Mutating a minibinder against DinB

The target was the damage-inducible protein DinB from Bacteroidota.

Target sequence: MALGISMAAELKHEASNTRKILSRIPGEHFEWRPHEKSMAAGRLASHIAELTQWAGLIINMPEFDFAKTPLNRCKAADTKELLDFFEQNLEQAIATLQAATDEVLNENWILRRGEIVVVNLPKKVALRSMLMNHIIHHRGQLSVYLRLLNIPVPGMYGPSADEK

Starting binder: DDDDDDDDDDDDDEAEALAQLRAILEVVKELKEENGGHLNEDDRDFLRFALDMFFNNYLSHGGAHFSEAVRRAFAEVMSMIF

Folding the sequences together gives this model.
């Protein structure tokens, strides 16, 4: 099975969990943060929604210069806008992964800041880190935010204390 | 002897790993200089996953074989970011 097809299926499966947790953060809590050194809940949720853009930025480009090219920021004021942003970018990410050949995914991708090359490694490695691991990492953080806000935590990979 | 030149493939991997870690460290220093000695949250998060890419590509394939120099350089980069 082509790696792009496999990664698209994985992302689609993970998106069902990601969608559940993003749906739980109401706009009234977007400015709340558990600590002054932590992201606000709305910013963390928006950051998660932004991450699916990496599929196209890695697969369709030979490089990314983060001194010059910002991501499209999710500026959602409420949960509906957050989910709309997530779903639109997710649809594009899945399509991009499904279309990617193993040849393309084995090509190198360059992450740079101006003239400084930070990474130069296969696109498949970049996708694992920047797209897949990244979403999972922040999704785990968001589940703790829900607990601290006394919002029911959805079951992911099995039941939670709130969802049996 | 001339036939032993190919035995140094591990040294080439080490040199590439060290060069990449030095490049990341240079970027960290530049970003800190631009932000009053600190990394902002977006830059720290971005650099975390740049390092995860390094780990998945280099350390996970031969972590037990990387030199102490590579391991110390990686630790230095981590301490400068976090």
């Amino acid at each position: 099975m082509a790696l792009g097809i496999s990664m698209a299926a994985e992302l689609k499966h993970e998106a069902s969990n990601t969608r559940k947790i993003l749906s739980r953060i109401p706009g009234e809590h977007f400015e709340w943060r558990p600590h002054e050194k932590s992201m606000a809940a709305g910013r963390l949720a928006s950051h998660i929604a932004e991450l699916t853009q990496w599929a196209g930025l890695i697969i369709n480009m030979p490089e990314f210069d983060f001194a010059k090219t910002p991501l499209n920021r999710c500026k959602a004021a409420d949960t509906k806008e957050l989910l709309d942003f997530f779903e639109q970018n997710l649809e594009q990410a899945i399509a991009t992964l499904q279309a990617a050949t193993d040849e393309v995914l084995n090509e190198n991708w360059i992450l740079r800041r101006g003239e400084i090359v930070v990474v130069n490694l296969p696109k498949k490695v970049a996708l694992r880190s920047m797209l897949m691991n990244h979403i999972i990492h922040h999704r785990g953080q968001l589940s703790v935010y829900l607990r601290l806000l006394n919002i029911p935590v959805p079951g992911m990979y099995g039941p939670s204390a709130d969802e049996k | 002897d001339d036939d032993d030149d190919d035995d140094d493939d591990d040294d080439d991997d080490e040199a590439e790993a060290l060069a990449q870690l030095r490049a990341i460290l240079e970027v960290v220093k530049e970003l800190k200089e631009e932000n009053g000695g600190h990394l902002n949250e977006d830059d720290r998060d971005f650099l975390r996953f740049a390092l995860d890419m390094f780990f998945n590509n280099y350390l996970s394939h031969g972590g037990a074989h990387f030199s102490e120099a590579v391991r110390r350089a990686f630790a230095e980069v981590m301490s400068m970011i976090f």

All structures and binding effects described here were predicted by computer, and none was measured.

1. We began by changing the binder's glutamate 34 to asparagine, aspartate 52 to glycine and asparagine 57 to serine. This mutant ranked worse than the starting design, which remained the parent. On helix 1, Glu34 had formed a salt bridge with target Arg113, which neutral asparagine could not replace. On helix 2, glycine gave up hydrogen bonds to target Ser129 and Asn133, and serine hardly reached target Leu121. Each shorter side chain lost something, so the cost could have come from any of them.

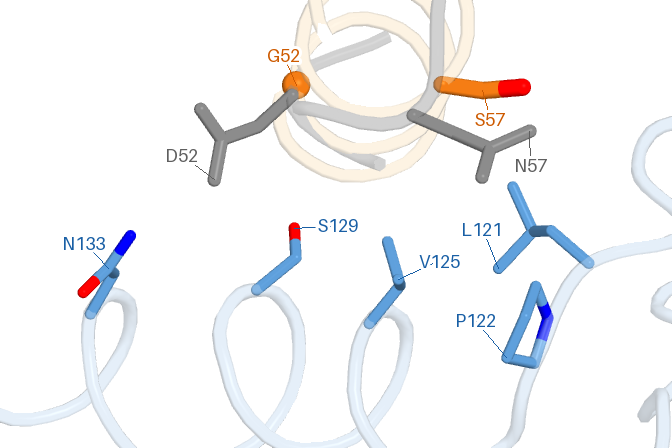
Aspartate 52 to glycine and asparagine 57 to serine near target Leu121, Ser129 and Asn133, with old side chains gray, new ones orange and target residues blue. These views use one predicted model apiece and draw its polar contacts as dashes; some don't hold up in repeat predictions, and the text doesn't count them.

2. Next came aspartate 13 to leucine, glutamine 20 to methionine and phenylalanine 54 to valine. The calculation favored this mutant, and it became the parent. Gln20, on helix 1, had only grazed the target, whereas methionine lay against target Val119 and Leu121. Leu13 stayed off the interface and Val54 at its fringe. A flexible, nonpolar side chain meeting a hydrophobic strand was the likeliest explanation, although it was not tested alone.

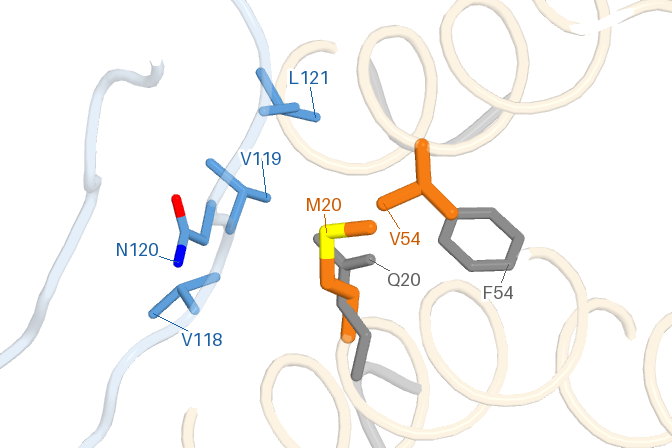
Glutamine 20 to methionine and phenylalanine 54 to valine beside target Val118, Val119, Asn120 and Leu121.

3. Alanine 23 to serine, phenylalanine 49 to glutamine and methionine 53 to arginine together gave a large predicted loss. The mutant could not be placed reliably on the target, so only the old contacts could guide us. Ala23 had touched target Val118, Phe49 had covered target Met130, Asn133, His134 and His137, and Met53 had nestled among target Trp109, Leu121, Ala126 and Met130. Polar or charged groups probably suited these largely nonpolar contacts poorly.

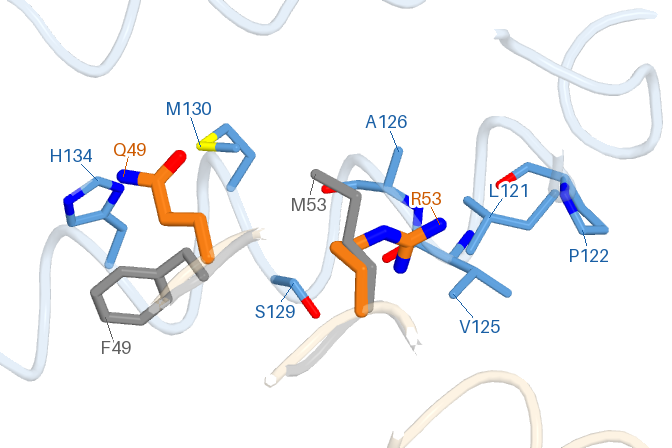
Methionine 53 to arginine and phenylalanine 49 to glutamine, overlaid on the parent's pose near target Leu121, Ala126, Met130 and His134.

4. We then tried methionine 20 to tryptophan, phenylalanine 49 to aspartate and alanine 50 to tyrosine. The combination was predicted to destabilize the complex severely. New hydrogen bonds did form, from Trp20 to the backbone of target Val118, from Asp49 to target His47 and His138, and from Tyr50 to target Trp54. But the binder shifted, and its Asp45 lost hydrogen bonds to target His47 and His134. The added bulk and charge seemed hard to accommodate in the original pose.

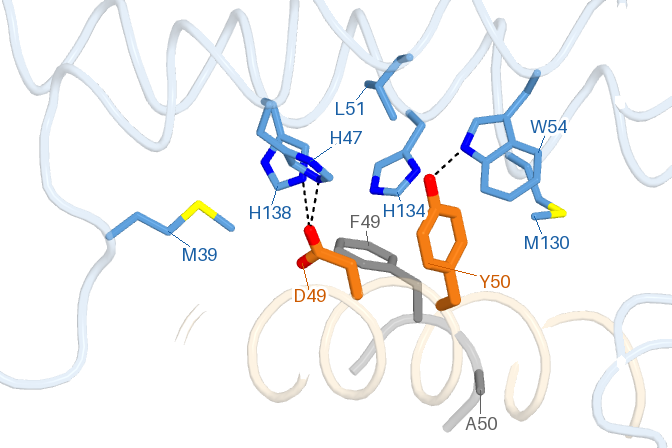
Phenylalanine 49 to aspartate and alanine 50 to tyrosine near target His47, Trp54, His134 and His138, with the parent overlaid on the new pose.

5. Another mutant combined aspartate 4 to glutamate, alanine 23 to glycine, glutamate 30 to glutamine and glutamate 41 to leucine. It ranked better and took over as parent. Glu41, on helix 2, had scarcely met target Lys37, but leucine rested along the target loop of Lys37, Ser38 and Met39. Gly23 largely gave up target Val118 while binder Met20 gained it, perhaps because there was more room. Gln30 traded a salt bridge with target Arg113 for a hydrogen bond, and Glu4 made no lasting contact. The extra packing plausibly outweighed the polar contacts lost.

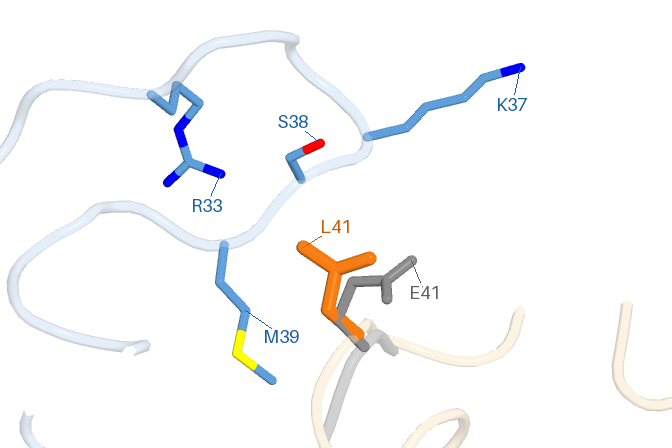
Glutamate 41 to leucine beside target Arg33, Lys37, Ser38 and Met39.

6. Changing phenylalanine 49 to valine, aspartate 52 to asparagine and histidine 61 to asparagine left the ranking about level, so we kept the parent. Valine let go of target Asn133 and His137, but retained Met130 and His134 and added Ser129. Asn52 still hydrogen-bonded to target Ser129, and position 61 lay off the interface. Apparently position 49 could do without a ring, and position 52 without a charge.

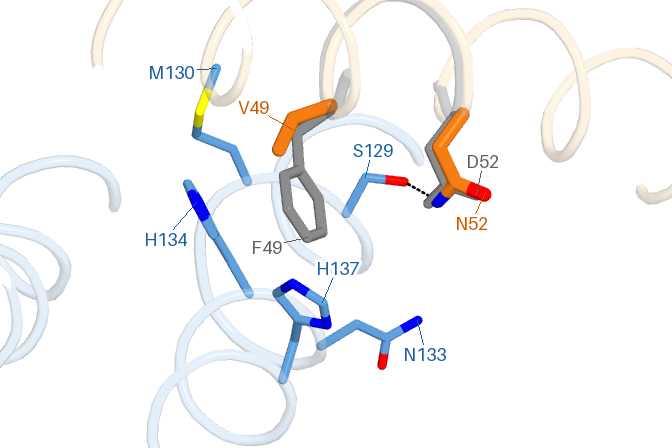
Phenylalanine 49 to valine and aspartate 52 to asparagine facing target Ser129, Met130, Asn133, His134 and His137.

7. The mutations here were leucine 31 to isoleucine, leucine 41 to isoleucine, phenylalanine 46 to methionine and asparagine 57 to phenylalanine. The calculation showed no real preference, and the parent stayed. Met46 reached the same target residues as the ring had: Trp54, Phe66, Leu111 and Met130. Ile31 still touched target Arg113. On the target loop, Ile41 held only Met39, while Phe57 extended from target Leu121 to Pro122. Small gains and losses may have cancelled.

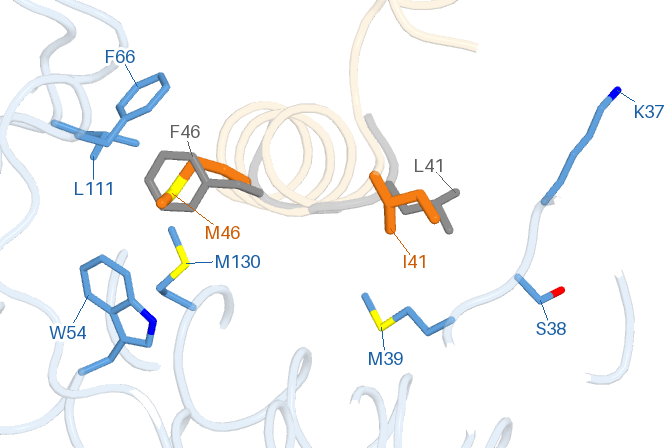
Phenylalanine 46 to methionine near target Trp54, Phe66, Leu111 and Met130, and leucine 41 to isoleucine near target Met39.

8. Alanine 17 to leucine, aspartate 42 to glutamate, phenylalanine 49 to valine and phenylalanine 55 to valine were predicted to be roughly neutral as a set, and were not retained. The longer Glu42 kept the salt bridge to target Arg43 and added one to target Arg73. Val49 again sat against target Ser129, Met130 and His134, while positions 17 and 55 had no stable partners. An additional salt bridge thus did not guarantee a better rank.

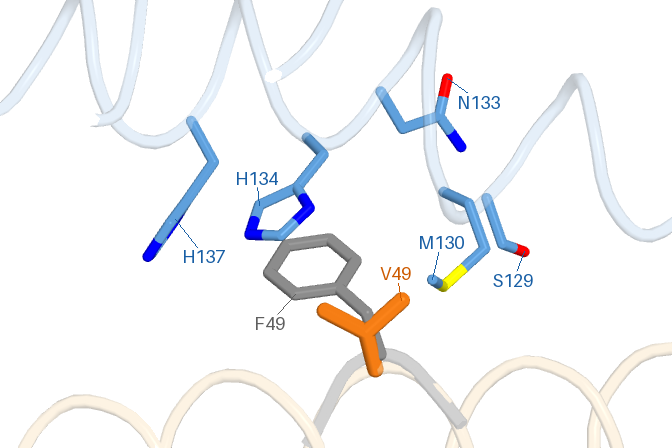
Phenylalanine 49 to valine near target Ser129, Met130, His134 and His137.

9. With glutamate 26 to isoleucine, asparagine 57 to tyrosine and alanine 73 to valine, the mutant ranked alongside the parent and did not replace it. Ile26 touched target Ile116 as glutamate had, and Val73 was away from the interface. Tyrosine spread beyond target Leu121 to Pro122 and Val125. Meanwhile, binder Met20 lost target Leu121 and binder Asn56 lost its hydrogen bond to target Ser129, possibly offsetting that broader contact.

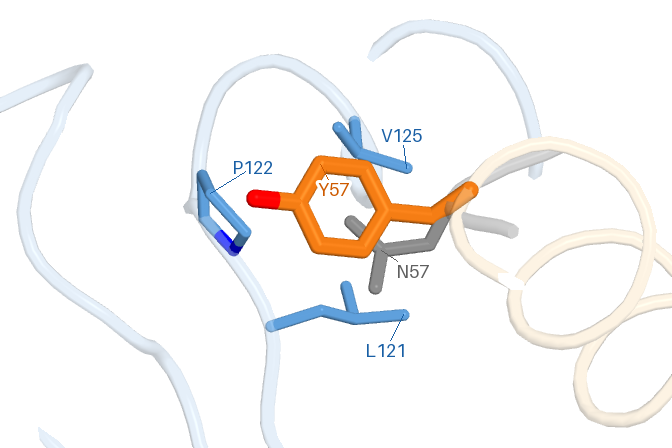
Asparagine 57 to tyrosine beside target Leu121, Pro122 and Val125.

10. We turned to leucine 41 to asparagine, aspartate 42 to glycine, phenylalanine 46 to leucine and methionine 53 to leucine. The result was a predicted loss. Asn41 largely released the target loop, and Gly42 removed the salt bridge to target Arg43. Leu46 no longer reached target Leu111 or Met130, and Leu53 gained target Val125 but lost Trp109 and Met130. Leucine is nonpolar, but it may have lacked the reach these sites required.

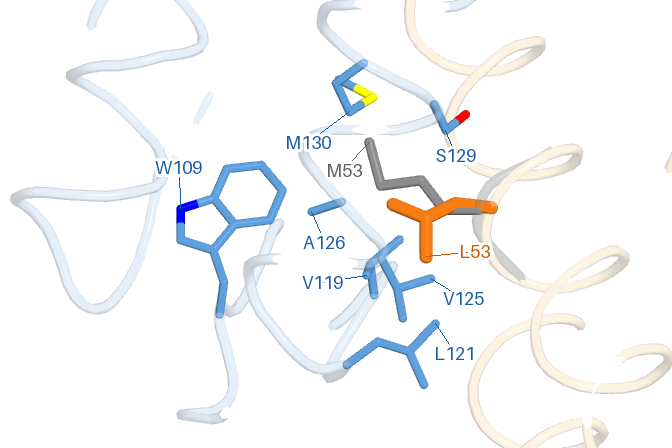
Methionine 53 to leucine among target Trp109, Leu121, Val125, Ala126 and Met130.

11. A mutant carrying aspartate 45 to tyrosine, alanine 50 to valine and methionine 53 to phenylalanine was disfavored by the calculation. Asp45, on helix 2, had hydrogen-bonded to target His47, His134 and His138. Tyrosine bonded instead to the backbone of target Lys37 and Met39, and binder Leu41 lost its hold on that loop. Val50 gained target Leu111 and Val118, and Phe53 kept most of methionine's partners. Suspicion therefore fell mainly on the loss of a compact carboxylate among the histidines.

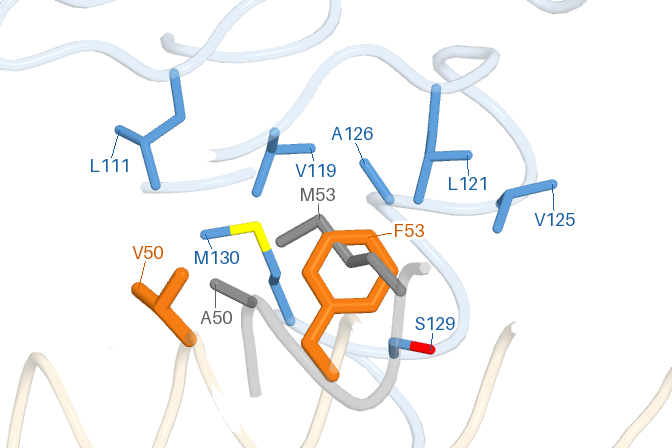
Methionine 53 to phenylalanine and alanine 50 to valine near target Leu111, Val119, Leu121 and Met130.

12. After methionine 20 to proline, aspartate 45 to leucine and phenylalanine 49 to histidine, the design ranked far worse. Proline surrendered nearly all of methionine's contact with the target strand from Val118 to Leu121, and may also have strained helix 1. Leu45 touched target Met39 and His47 but could not hydrogen-bond to the histidines. His49 kept target Met130 and His134, though with a more polar ring. All three were plausible contributors.

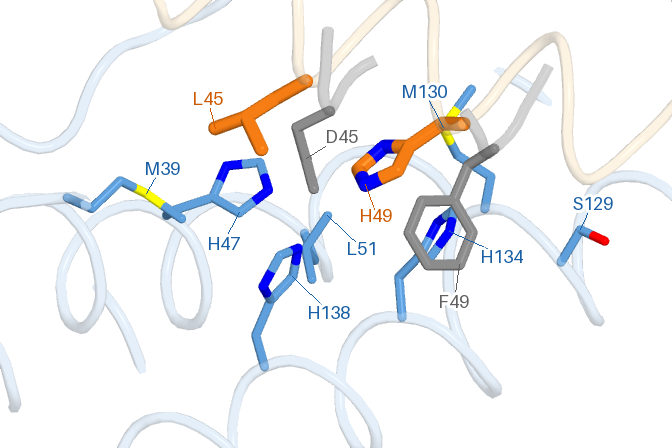
Phenylalanine 49 to histidine and aspartate 45 to leucine near target Met39, His47, His134 and His138.

13. Methionine 20 to glutamine, leucine 41 to aspartate, phenylalanine 49 to valine and alanine 50 to leucine were together predicted to destabilize the complex. Gln20 hydrogen-bonded to the backbone of target Asn120 but lost Leu121, and Asp41 kept only Met39 of the target loop. Val49 made its familiar contacts, and Leu50 reached target Leu111, Val118 and Val119. Since valine had been tolerated before, the polar replacements at 20 and 41 were reasonable suspects.

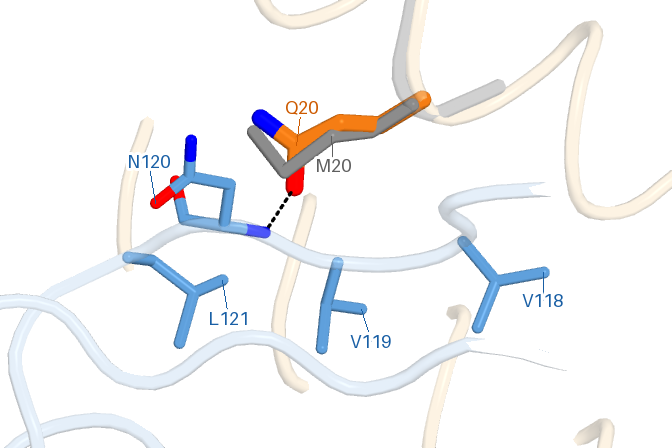
Methionine 20 to glutamine along target Val118, Val119, Asn120 and Leu121.

14. We next combined leucine 51 to alanine, asparagine 57 to tyrosine and glycine 62 to alanine. This brought a predicted gain, and the mutant became the parent. Tyr57 again covered target Leu121, Pro122 and Val125, while neither alanine engaged the target. Binder Phe49 lost target Met130 and Asn133, and binder Asp52 its hydrogen bond to target Ser129. The same tyrosine had appeared in the neutral mutant 9, so its companions evidently mattered, in a way the contacts did not fully explain.

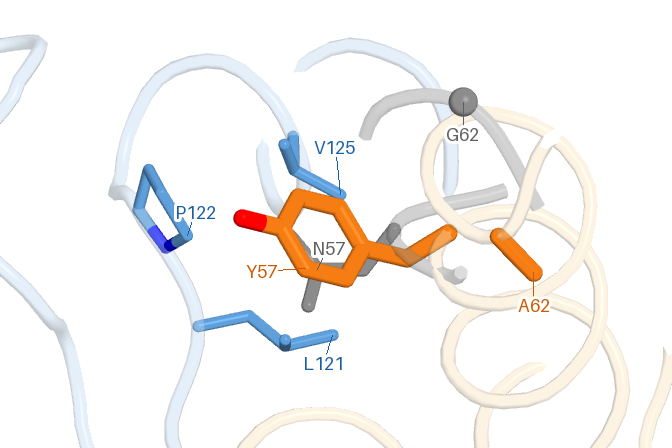
Asparagine 57 to tyrosine and glycine 62 to alanine, with target Leu121, Pro122 and Val125.

15. Phenylalanine 49 to valine, alanine 50 to leucine and glutamate 68 to proline made little predicted difference, and the parent stood. Val49 exchanged target His137 for Met130. Leu50 reached target Leu111, Val118 and Met130, where alanine had made only glancing contact, but binder Phe46 lost target Met130. Pro68, on helix 3, was off the interface. Packing seemed to have been largely redistributed.

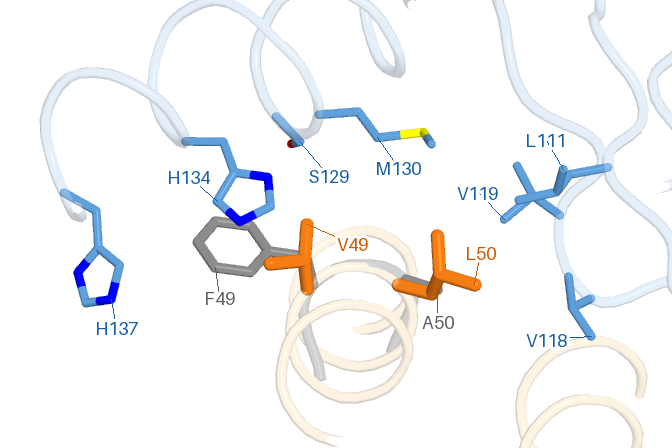
Phenylalanine 49 to valine and alanine 50 to leucine near target Leu111, Val118, Met130 and His134.

16. When we changed the binder's phenylalanine 49 to valine, serine 60 to aspartate and phenylalanine 66 to leucine, the rank hardly moved, and we kept the parent. Only position 49 engaged the target, with valine touching Ser129, Met130 and His134. Binder Arg48 lost a hydrogen bond to target His137 without an evident net cost. This was further support for a small nonpolar residue being sufficient at 49.

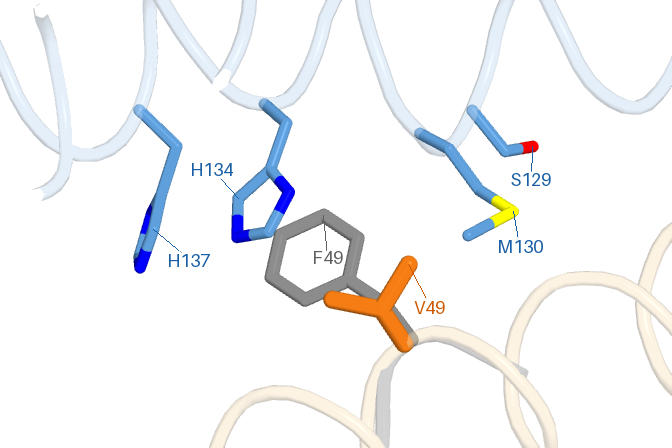
Phenylalanine 49 to valine facing target Ser129, Met130, His134 and His137.

17. Leucine 31 to glycine, phenylalanine 46 to alanine, phenylalanine 49 to serine and methionine 53 to leucine were strongly disfavored as a group. Gly31 lost target Arg113, and Ala46 abandoned the patch formed by target Trp54, Phe66, Leu111 and Met130. Ser49 offered a hydrogen bond to target His134 in place of packing, and Leu53 again missed target Met130. Removing so much nonpolar surface probably left the center of the interface underfilled.

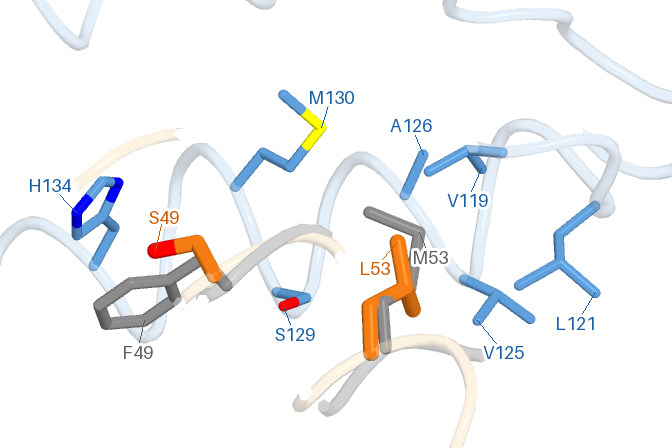
Methionine 53 to leucine and phenylalanine 49 to serine near target Leu121, Ser129, Met130 and His134.

18. Alanine 50 to leucine, valine 70 to proline and phenylalanine 74 to arginine were predicted neither to stabilize nor to destabilize the complex appreciably, and were not kept. Leu50 met target Leu111 and Met130, while binder Phe46 once more lost target Met130, suggesting that the two competed for it. Positions 70 and 74, on helix 3, had no lasting target contacts before or after.

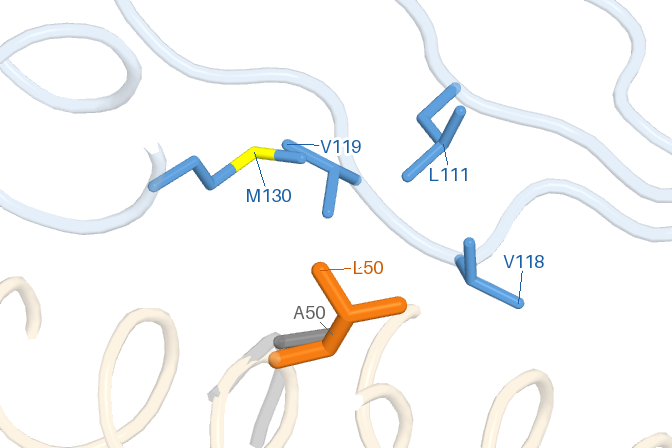
Alanine 50 to leucine near target Leu111, Val118, Val119 and Met130.

The best design overall was mutant 14, which also carried the mutations of mutants 2 and 5. It ranked far better than the start, and its interface was predicted with confidence.

Final binder: DDDEDDDDDDDDLEAEALAMLRGILEVVKQLKEENGGHLNLDDRDFLRFAADMVFNYYLSHAGAHFSEAVRRAFAEVMSMIF

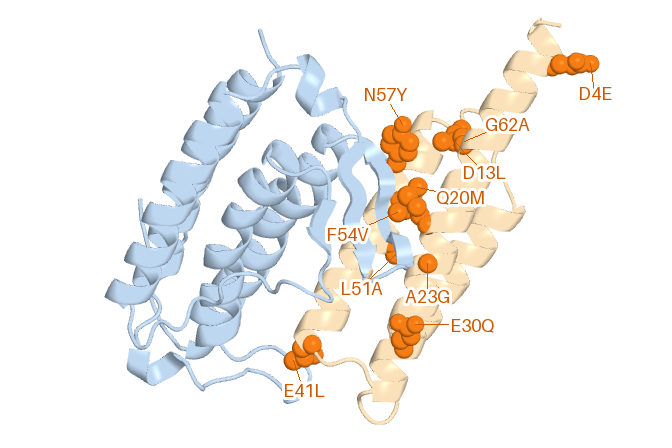
The final complex, with the target pale blue, the binder pale orange and side chains that differ from the start as orange spheres.

What did this target ask of a binder? Mutations always came in groups, so the lessons were inferences. The predictions favored a nonpolar center on helix 2. Position 46 suited phenylalanine or methionine, long enough to span target Trp54, Phe66, Leu111 and Met130. Position 53 did best as methionine, between target Leu121 and Met130. Position 49 accepted phenylalanine or valine near target His134, whereas every polar replacement there belonged to a mutant that ranked far worse.

Around that center, the predictions favored methionine at 20 along target Val118 to Leu121, and leucine at 41, with isoleucine tolerated, on the target's Lys37 to Met39 loop. Tyrosine at 57 covered target Leu121, Pro122 and Val125, though its benefit depended on context. Binder Ile24, Glu26 and Val27 completed the contact with target Ile116 and Val118.

Among polar contacts, the calculation favored keeping Asp45 at target His47, His134 and His138, and an acidic residue at 42 opposite target Arg43. Binder Gln30, Leu31 and Glu34 surrounded target Arg113. The changes to avoid, by these predictions, were shrinking 46, making 20, 41, 49 or 53 polar, replacing Asp45 with a larger uncharged residue, and probably crowding position 50 with an aromatic ring. New hydrogen bonds did not rescue mutants that gave up the central packing.